The binder covers a largely helical patch on a YCII-related domain-containing protein, where methionine, valine and tyrosine side chains lie among histidine, glutamine and several charged residues. It is a 65-residue minibinder that meets this surface with its second and third helices. All structures and outcomes described here come from computation, and none is an experimental measurement.

The target sequence is: MYLVVGEQQMPAGTPEARRAQYAHMAEVVRQSPGFVRGWWGSDEADQEIGHALVVLDSREHALEFAATVARYVPDLRLRVVAVDVTASAP

The starting binder sequence is: DPEVDRVIRQMREAAEAGDEEELFFLGFEGARVVARAPDSEEARERVTPVFFELLREVRERKAAQ

Backbone model:
């Protein structure tokens, strides 16, 4: 599995506007080939910084997704992470 | 909101052309349009379903080829 991590300066706005933006973005991203799961939220220290964490099922899908996002969201700082170990609560 | 109308129109045009790449681009553009709209929740309710339905239609046409 691969993790794609992004952060972006968000426009000033209400929590409702951020939620609507995140909800729409989630719908778009979940349609990407290989999508497994994602999280969208605001930085605790600065609500104008948005974070996204997206899990994809393969390297190929993650690299294609990251390339697509980089083309269309130029303000986004983006990292692609090969997931070597996972853990979850019992 | 004229930006919501614009992005929906562009999504429909991309879908008619079978251009899945452009449709995804417009999906991302739609997020910014929603955030900037006077009523962001209303904008989301207009934009998101259109994106979803059009993407499904484009993919179904490609699968039939």
């Amino acid at each position: 599995m691969y993790l794609v991590v992004g952060e972006q300066q968000m426009p000033a706005g209400t929590p409702e506007a951020r939620r609507a933006q995140y909800a729409h973005m989630a719908e778009v991203v979940r349609q990407s080939p290989g999508f497994v799961r994602g999280w969208w939220g605001s930085d605790e220290a600065d609500q104008e910084i948005g974070h996204a964490l997206v899990v994809l099922d393969s390297r190929e899908h993650a690299l294609e997704f990251a390339a697509t996002v980089a083309r269309y969201v130029p303000d986004l700082r983006l990292r692609v992470v090969a997931v070597d170990v996972t853990a979850s609560a019992p | 909101d004229p930006e919501v109308d614009r992005v929906i129109r562009q999504m429909r045009e991309a879908a008619e052309a079978g251009d899945e790449e452009e449709l995804f681009f417009l999906g991302f553009e739609g997020a910014r349009v929603v955030a900037r709209a006077p009523d962001s929740e209303e904008a989301r309710e207009r934009v998101t379903p259109v994106f979803f339905e059009l993407l499904r239609e484009v993919r179904e046409r490609k699968a039939a080829q």

Each round is built on, and compared with, the best variant so far, called the working design. The first swap, T48N in helix 3, scores far below the start. Binder T48 hydrogen-bonds to target H24 and lies against target E27, whereas the asparagine variant cannot be placed reliably on the target. Asparagine also forms hydrogen bonds, so the reach and shape of the side chain may matter more than polarity alone.

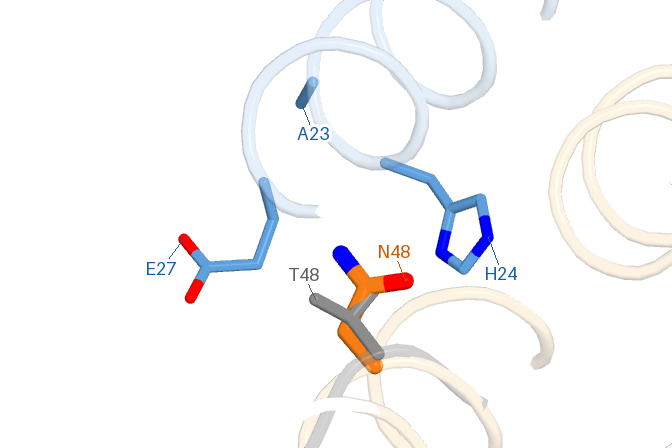
T48N is overlaid on the earlier design's pose near target A23, H24 and E27, with the old side chain gray, the new one orange and target residues blue. These views use one predicted model apiece and draw its polar contacts as dashes; the description keeps to bonds found in a majority of the models.

In helix 2, F25W is predicted to destabilize the complex severely. Binder F25 rests against the ring of target Y72. Tryptophan keeps the aromatic character and adds bulk, which this site may be unable to accommodate, although the variant yields no dependable model in which to check.

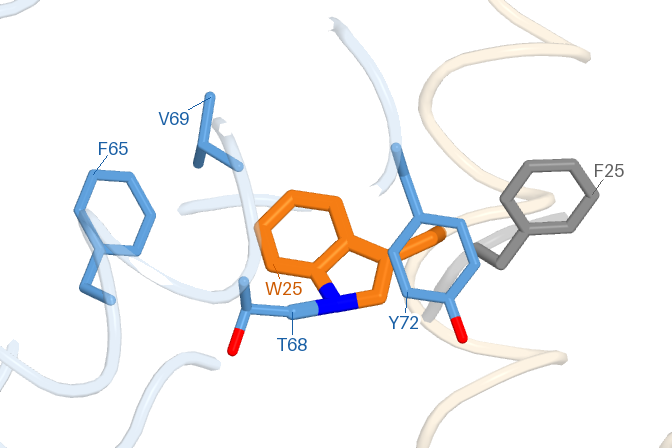
F25W is shown with target F65, T68, V69 and Y72.

At the same position, F25K outperforms the start in silico by a wide margin and becomes the working design. Lysine still lies against target Y72, offering a flexible hydrocarbon stem with a charged tip that can remain in water. In this design binder E21, which forms a salt bridge with target R71, also hydrogen-bonds to target Y72, and binder A31 meets target M25. The slimmer side chain may let helix 2 settle more favorably.

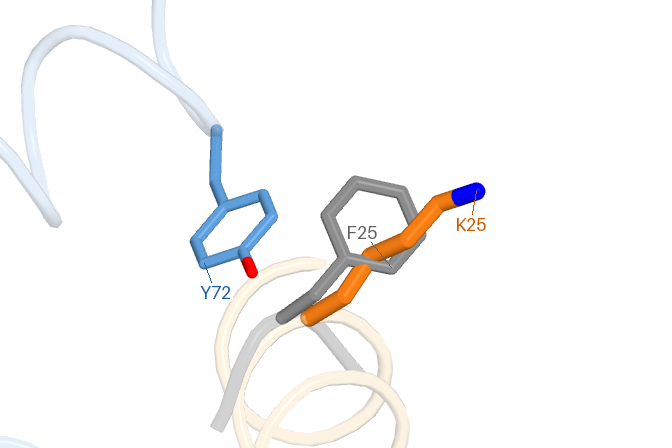
F25K is shown beside target Y72.

The pair F28W/T48S gives a poorer predicted binder. Binder F28 sits in a hydrophobic cluster of target M25, V28, V69, Y72 and V73; tryptophan reaches target V29 but gives up M25. Serine keeps the threonine's hydrogen bond to target H24 and its contact with target E27. Binder V34 and V47 gain contacts with target H24, as does binder F51 with target E27, so added contacts need not mean a better design. Neither swap can be blamed individually.

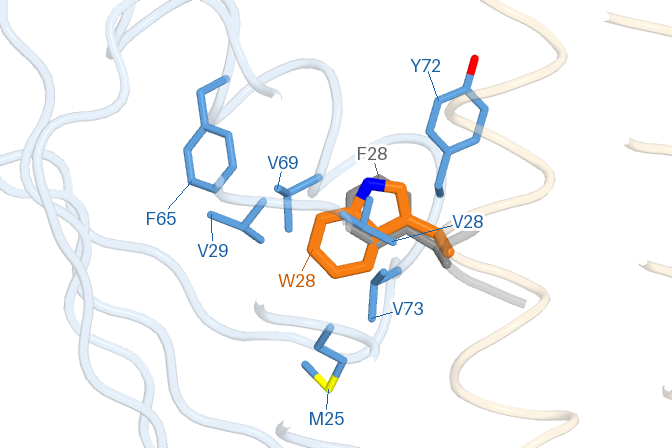
F28W is shown among target M25, V28, V29, F65, V69, Y72 and V73.

With K25L, the binder scores far below the working design. Leucine touches target Y72 as lysine does, but the hydrogen bond from binder E21 to that tyrosine disappears, along with the contact between binder A31 and target M25. Since phenylalanine, tryptophan and leucine all trail lysine, the position seems to prefer a flexible, charged side chain to a hydrophobic one. K25 stays.

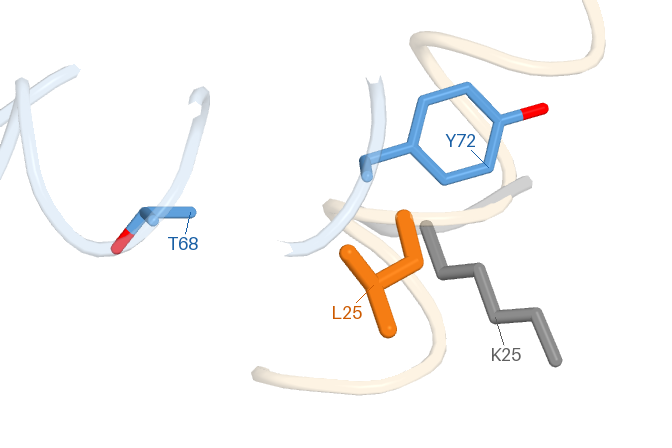
K25L is shown with target T68 and Y72.

The next round combines A31E/L55K and is predicted to destabilize the complex strongly. In the working design, binder A31 contacts target M25 and binder L55 contacts target Q31; for the variant, no trustworthy arrangement emerges. Both swaps put charge in place of a nonpolar contact. Burying a carboxylate beside methionine could be costly, but that effect is not separated from the lysine's.

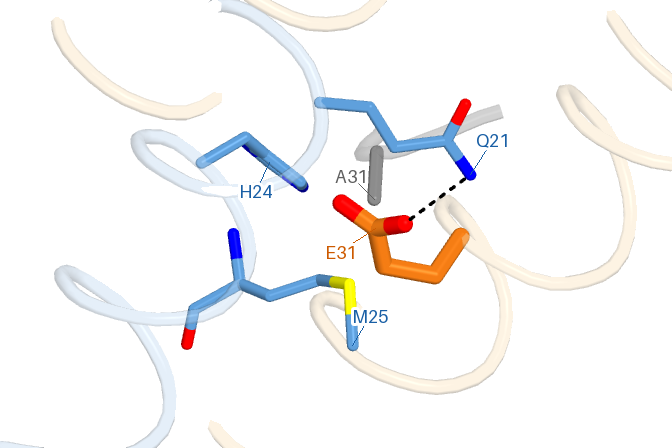
A31E is shown near target Q21, H24 and M25.

F24N/V47Y underperforms badly in silico. Binder F24 covers target V28 and Q31, while binder V47 only grazes target H24. Asparagine removes a broad nonpolar face, and tyrosine adds a large ring near the histidine. Either could disturb the fit, and the variant's position on the target is too uncertain to say which does.

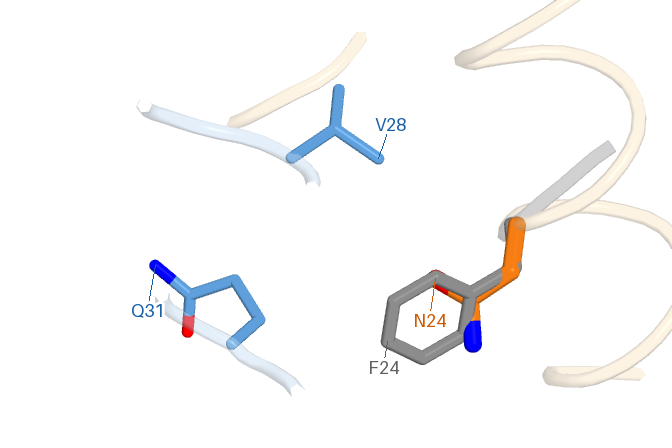
F24N is shown with target V28 and Q31.

Changing both ends of helix 2 through E21L/A35I produces a much poorer predicted binder, with no well-defined binding mode. Leucine cannot make the salt bridge to target R71 or the hydrogen bond to target Y72 that binder E21 provides. Isoleucine puts a branched side chain where the small binder A35 meets target Q21. Lost polar pairing and crowding are both plausible causes.

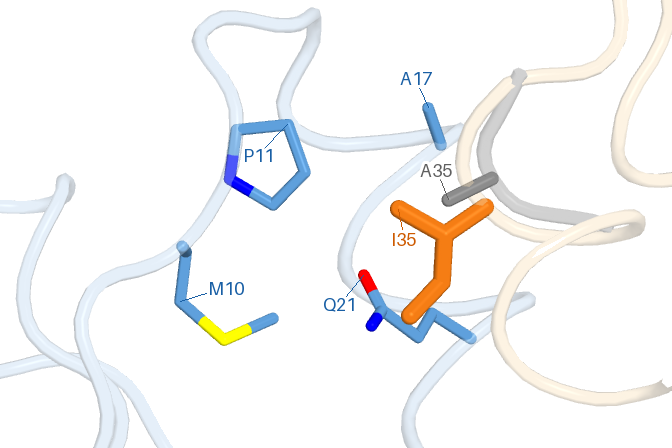
A35I is overlaid on the earlier design's pose near target M10, P11, A17 and Q21.

A31Y/F51Q scores about level with the working design and is not carried forward. Where alanine touches target M25, tyrosine hydrogen-bonds to target Q8 and Q21 and lies against target Q21, H24, M25 and V73. Glutamine, however, only brushes target H24 and V28, giving up the packing of binder F51 against the valine. The binder also shifts: its F24 leaves target V28 for S32 and P33, its K25 reaches target T68, and the hydrogen bonds from binder E21 to target Y72 and from the binder G27 backbone to target H24 are lost. Gains and losses appear to cancel.

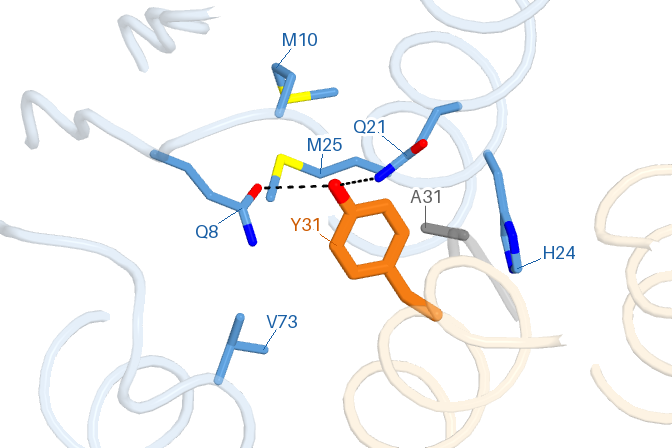
A31Y is shown among target Q8, M10, Q21, H24, M25 and V73.

Further along helix 2, R32Y/A35G is predicted to stabilize the complex, and both swaps join K25 in the working design. Binder R32 makes only glancing contact with target Y72. The tyrosine instead hydrogen-bonds to Q8 on a target strand and lays its ring against target Q8, Q21 and M25. Glycine gives up the alanine's packing against target Q21, just skimming that residue and target A17. Elsewhere, binder A31 gains target H24 and binder R44 loses target A23. The tyrosine's contacts offer an explanation, but the glycine may contribute by making room, and neither is tested alone.

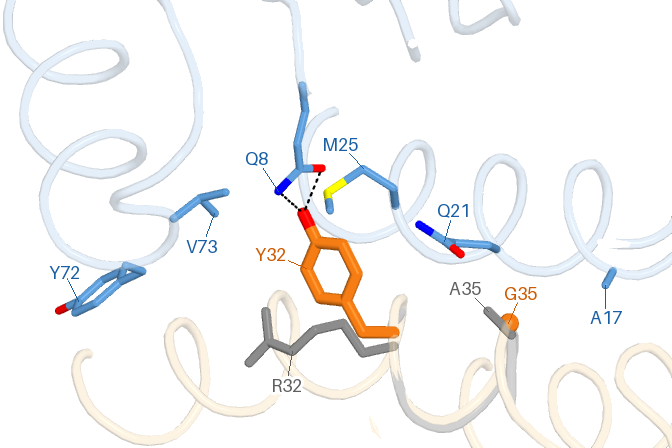
R32Y/A35G is shown with target Q8, A17, Q21, M25, Y72 and V73.

In helix 3, V47F/F52A scores far below this new working design. Binder V47 now rests on target H24, and binder F52 on target Q31. The swaps add bulk beside the histidine and remove most of the side chain facing the glutamine, so crowding, lost packing or both may explain why no reliable complex is predicted.

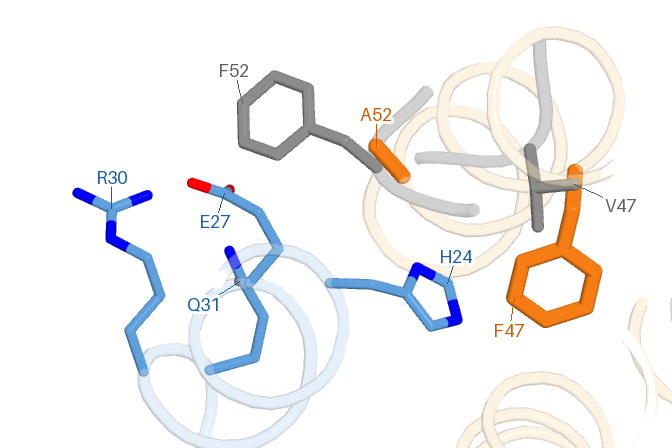
V47F/F52A is shown with target H24, E27, R30 and Q31.

The single swap G27W makes a far poorer predicted binder. The backbone of binder G27 hydrogen-bonds to target H24, a close approach made easier by the absence of a side chain. The variant cannot be positioned with confidence, probably because an indole ring would hold the two helices apart.

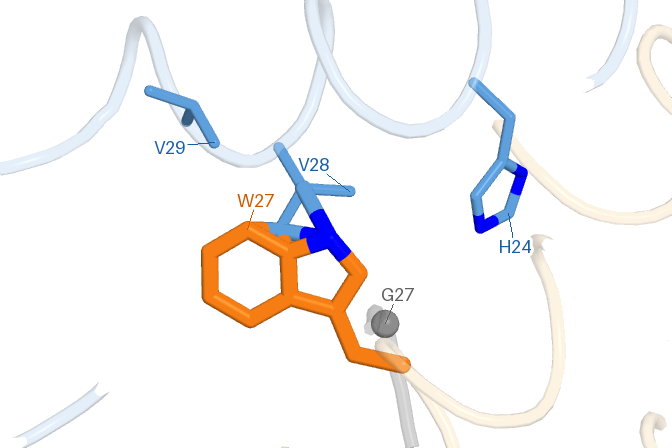
G27W is shown near target H24, V28 and V29.

F28Y/A31L is predicted to destabilize the complex greatly, leaving its geometry unresolved. In the working design, binder F28 is surrounded by target M25, V28, V29, V69, Y72 and V73, and binder A31 fits against target H24 and M25. Tyrosine would bring a hydroxyl into a mostly nonpolar pocket, while leucine needs more room than alanine. Size at position 31 is unlikely to be the whole explanation, since tyrosine there is tolerated alongside F51Q, albeit with the binder shifted.

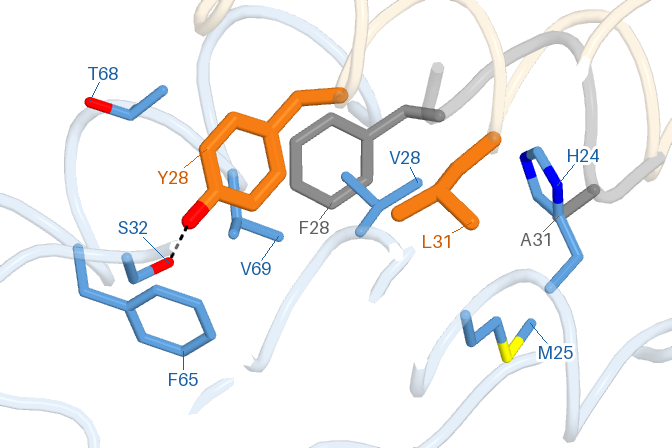
F28Y/A31L is shown with target H24, M25, V28, S32, F65, T68 and V69.

Trimming a side chain with V34A leads the binder to underperform sharply in silico. Binder V34 contacts target A20, and the variant has no convincing placement. Because the target residue is itself small, the binder may need the extra reach of valine to close the gap, though this contact hardly accounts for so large a drop.

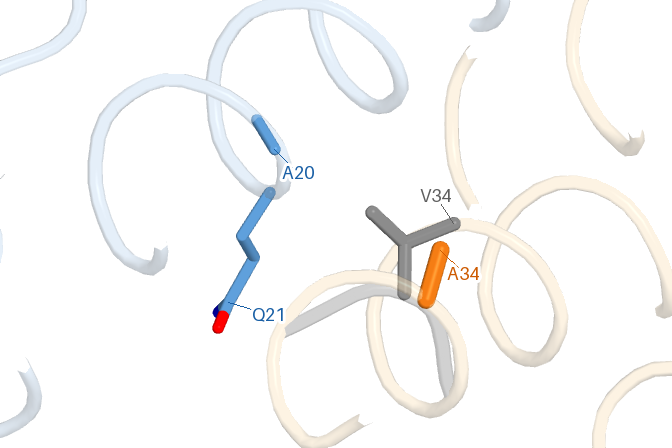
V34A is overlaid on the earlier design's pose beside target A20 and Q21.

The combination K25R/F28H scores below the working design. Arginine preserves both the positive charge and the contact with target Y72. Histidine keeps target V28 and Y72 but loses the phenylalanine's contacts with target M25, V29, V69 and V73. In addition, binder A31 parts from target H24, and binder Y32 from target Q21 and M25. A smaller, more polar ring underfilling the pocket is the likelier cause, although the arginine cannot be ruled out.

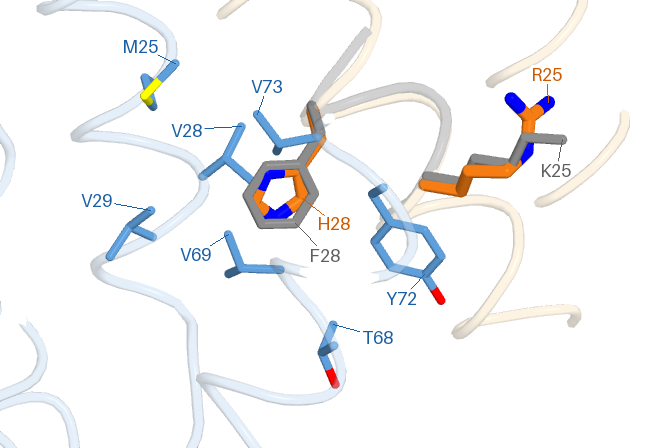
K25R/F28H is shown among target M25, V28, V29, T68, V69, Y72 and V73.

Early in helix 3, R44T yields a much poorer predicted binder whose contacts cannot be assigned reliably. Binder R44 lies against target A20 and forms no salt bridge with the target. Its value may come from its long hydrocarbon stem, which the short, branched threonine cannot replace; threonine is also less favorable in a helix.

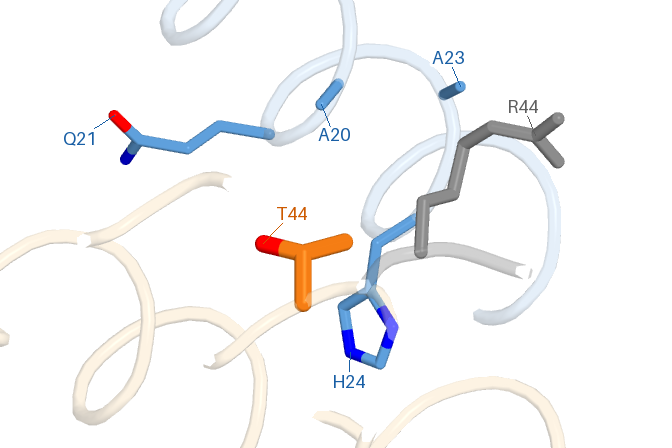
R44T is shown with target A20, Q21, A23 and H24.

G30H is predicted to destabilize the complex severely. Binder G30 has only marginal contact with target H24, so the loss of an existing interaction does not explain the result. An added ring might crowd the histidine or the binder's own helices, but no secure model of the variant complex is available to distinguish these possibilities.

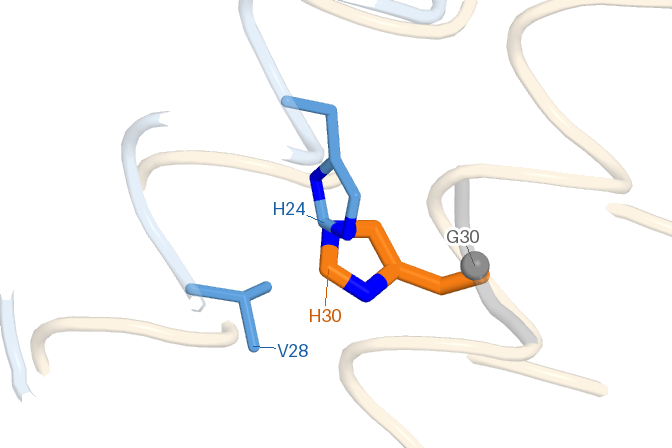
G30H is overlaid on the earlier design's pose near target H24 and V28.

With F52L, the binder outperforms the working design in silico, and the swap is kept. Phenylalanine contacts target Q31, whereas leucine lies against both target E27 and Q31. These polar residues have methylene stems that can support nonpolar packing, and a branched aliphatic side chain may fit them better than a flat ring.

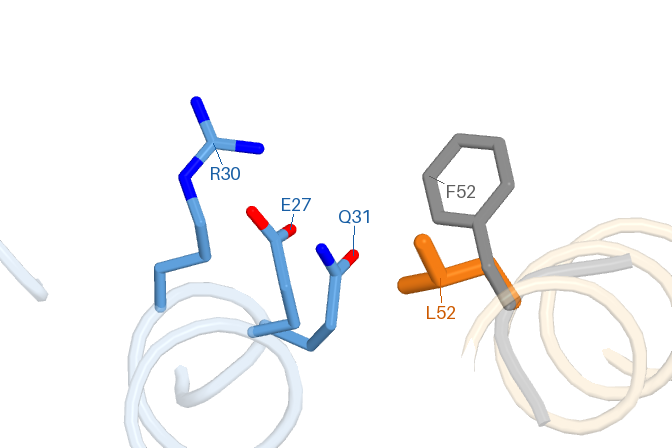
F52L is shown with target E27, R30 and Q31.

Toward the end of helix 3, R59L leaves predicted binding essentially unchanged and is not adopted. Binder R59 donates a hydrogen bond to the backbone of target Q31, while leucine makes no consistent contact with the target. That bond appears to contribute little, perhaps because water competes for it at the edge of the interface.

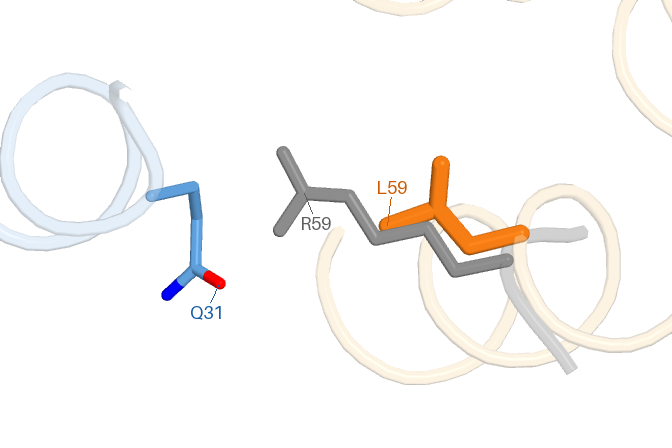
R59L is shown beside target Q31.

The best design overall carries F25K/R32Y/A35G/F52L, scores far above the start and has a confidently predicted interface. Its sequence is: DPEVDRVIRQMREAAEAGDEEELFKLGFEGAYVVGRAPDSEEARERVTPVFLELLREVRERKAAQ

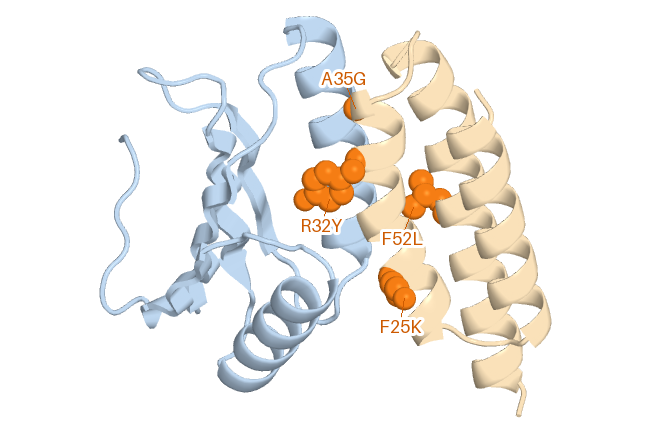
The whole final complex is shown with the target pale blue, the binder pale orange and the side chains that differ from the start as orange spheres.

Against this target, the predictions favor a binder with phenylalanine at position 28, filling the hydrophobic pocket of target M25, V28, V29, V69, Y72 and V73. Variants with tryptophan, tyrosine or histidine there all score lower, though each carries a second swap. On one side of the pocket, lysine is preferred to hydrophobic residues at binder position 25, next to target Y72, and binder E21 pairs with target R71 and Y72. On the other, binder Y32, introduced together with G35, extends the interface to target Q8.

Along the target helix bearing H24, the predictions favor keeping glycine at binder positions 27 and 30 and a small hydroxyl side chain, as in threonine, at 48. Binder V34 and R44 should keep their reach toward target A20, while binder F24 and F51 cover target V28. Leucine is preferred to phenylalanine at binder position 52, against target E27 and Q31, with binder L55 alongside; position 59 accepts arginine or leucine. The changes to avoid are rings in place of the glycines near target H24, shorter side chains opposite target A20 and, on the less direct evidence of paired swaps, added bulk at binder position 47 or charge at the nonpolar contacts made by binder A31 and L55.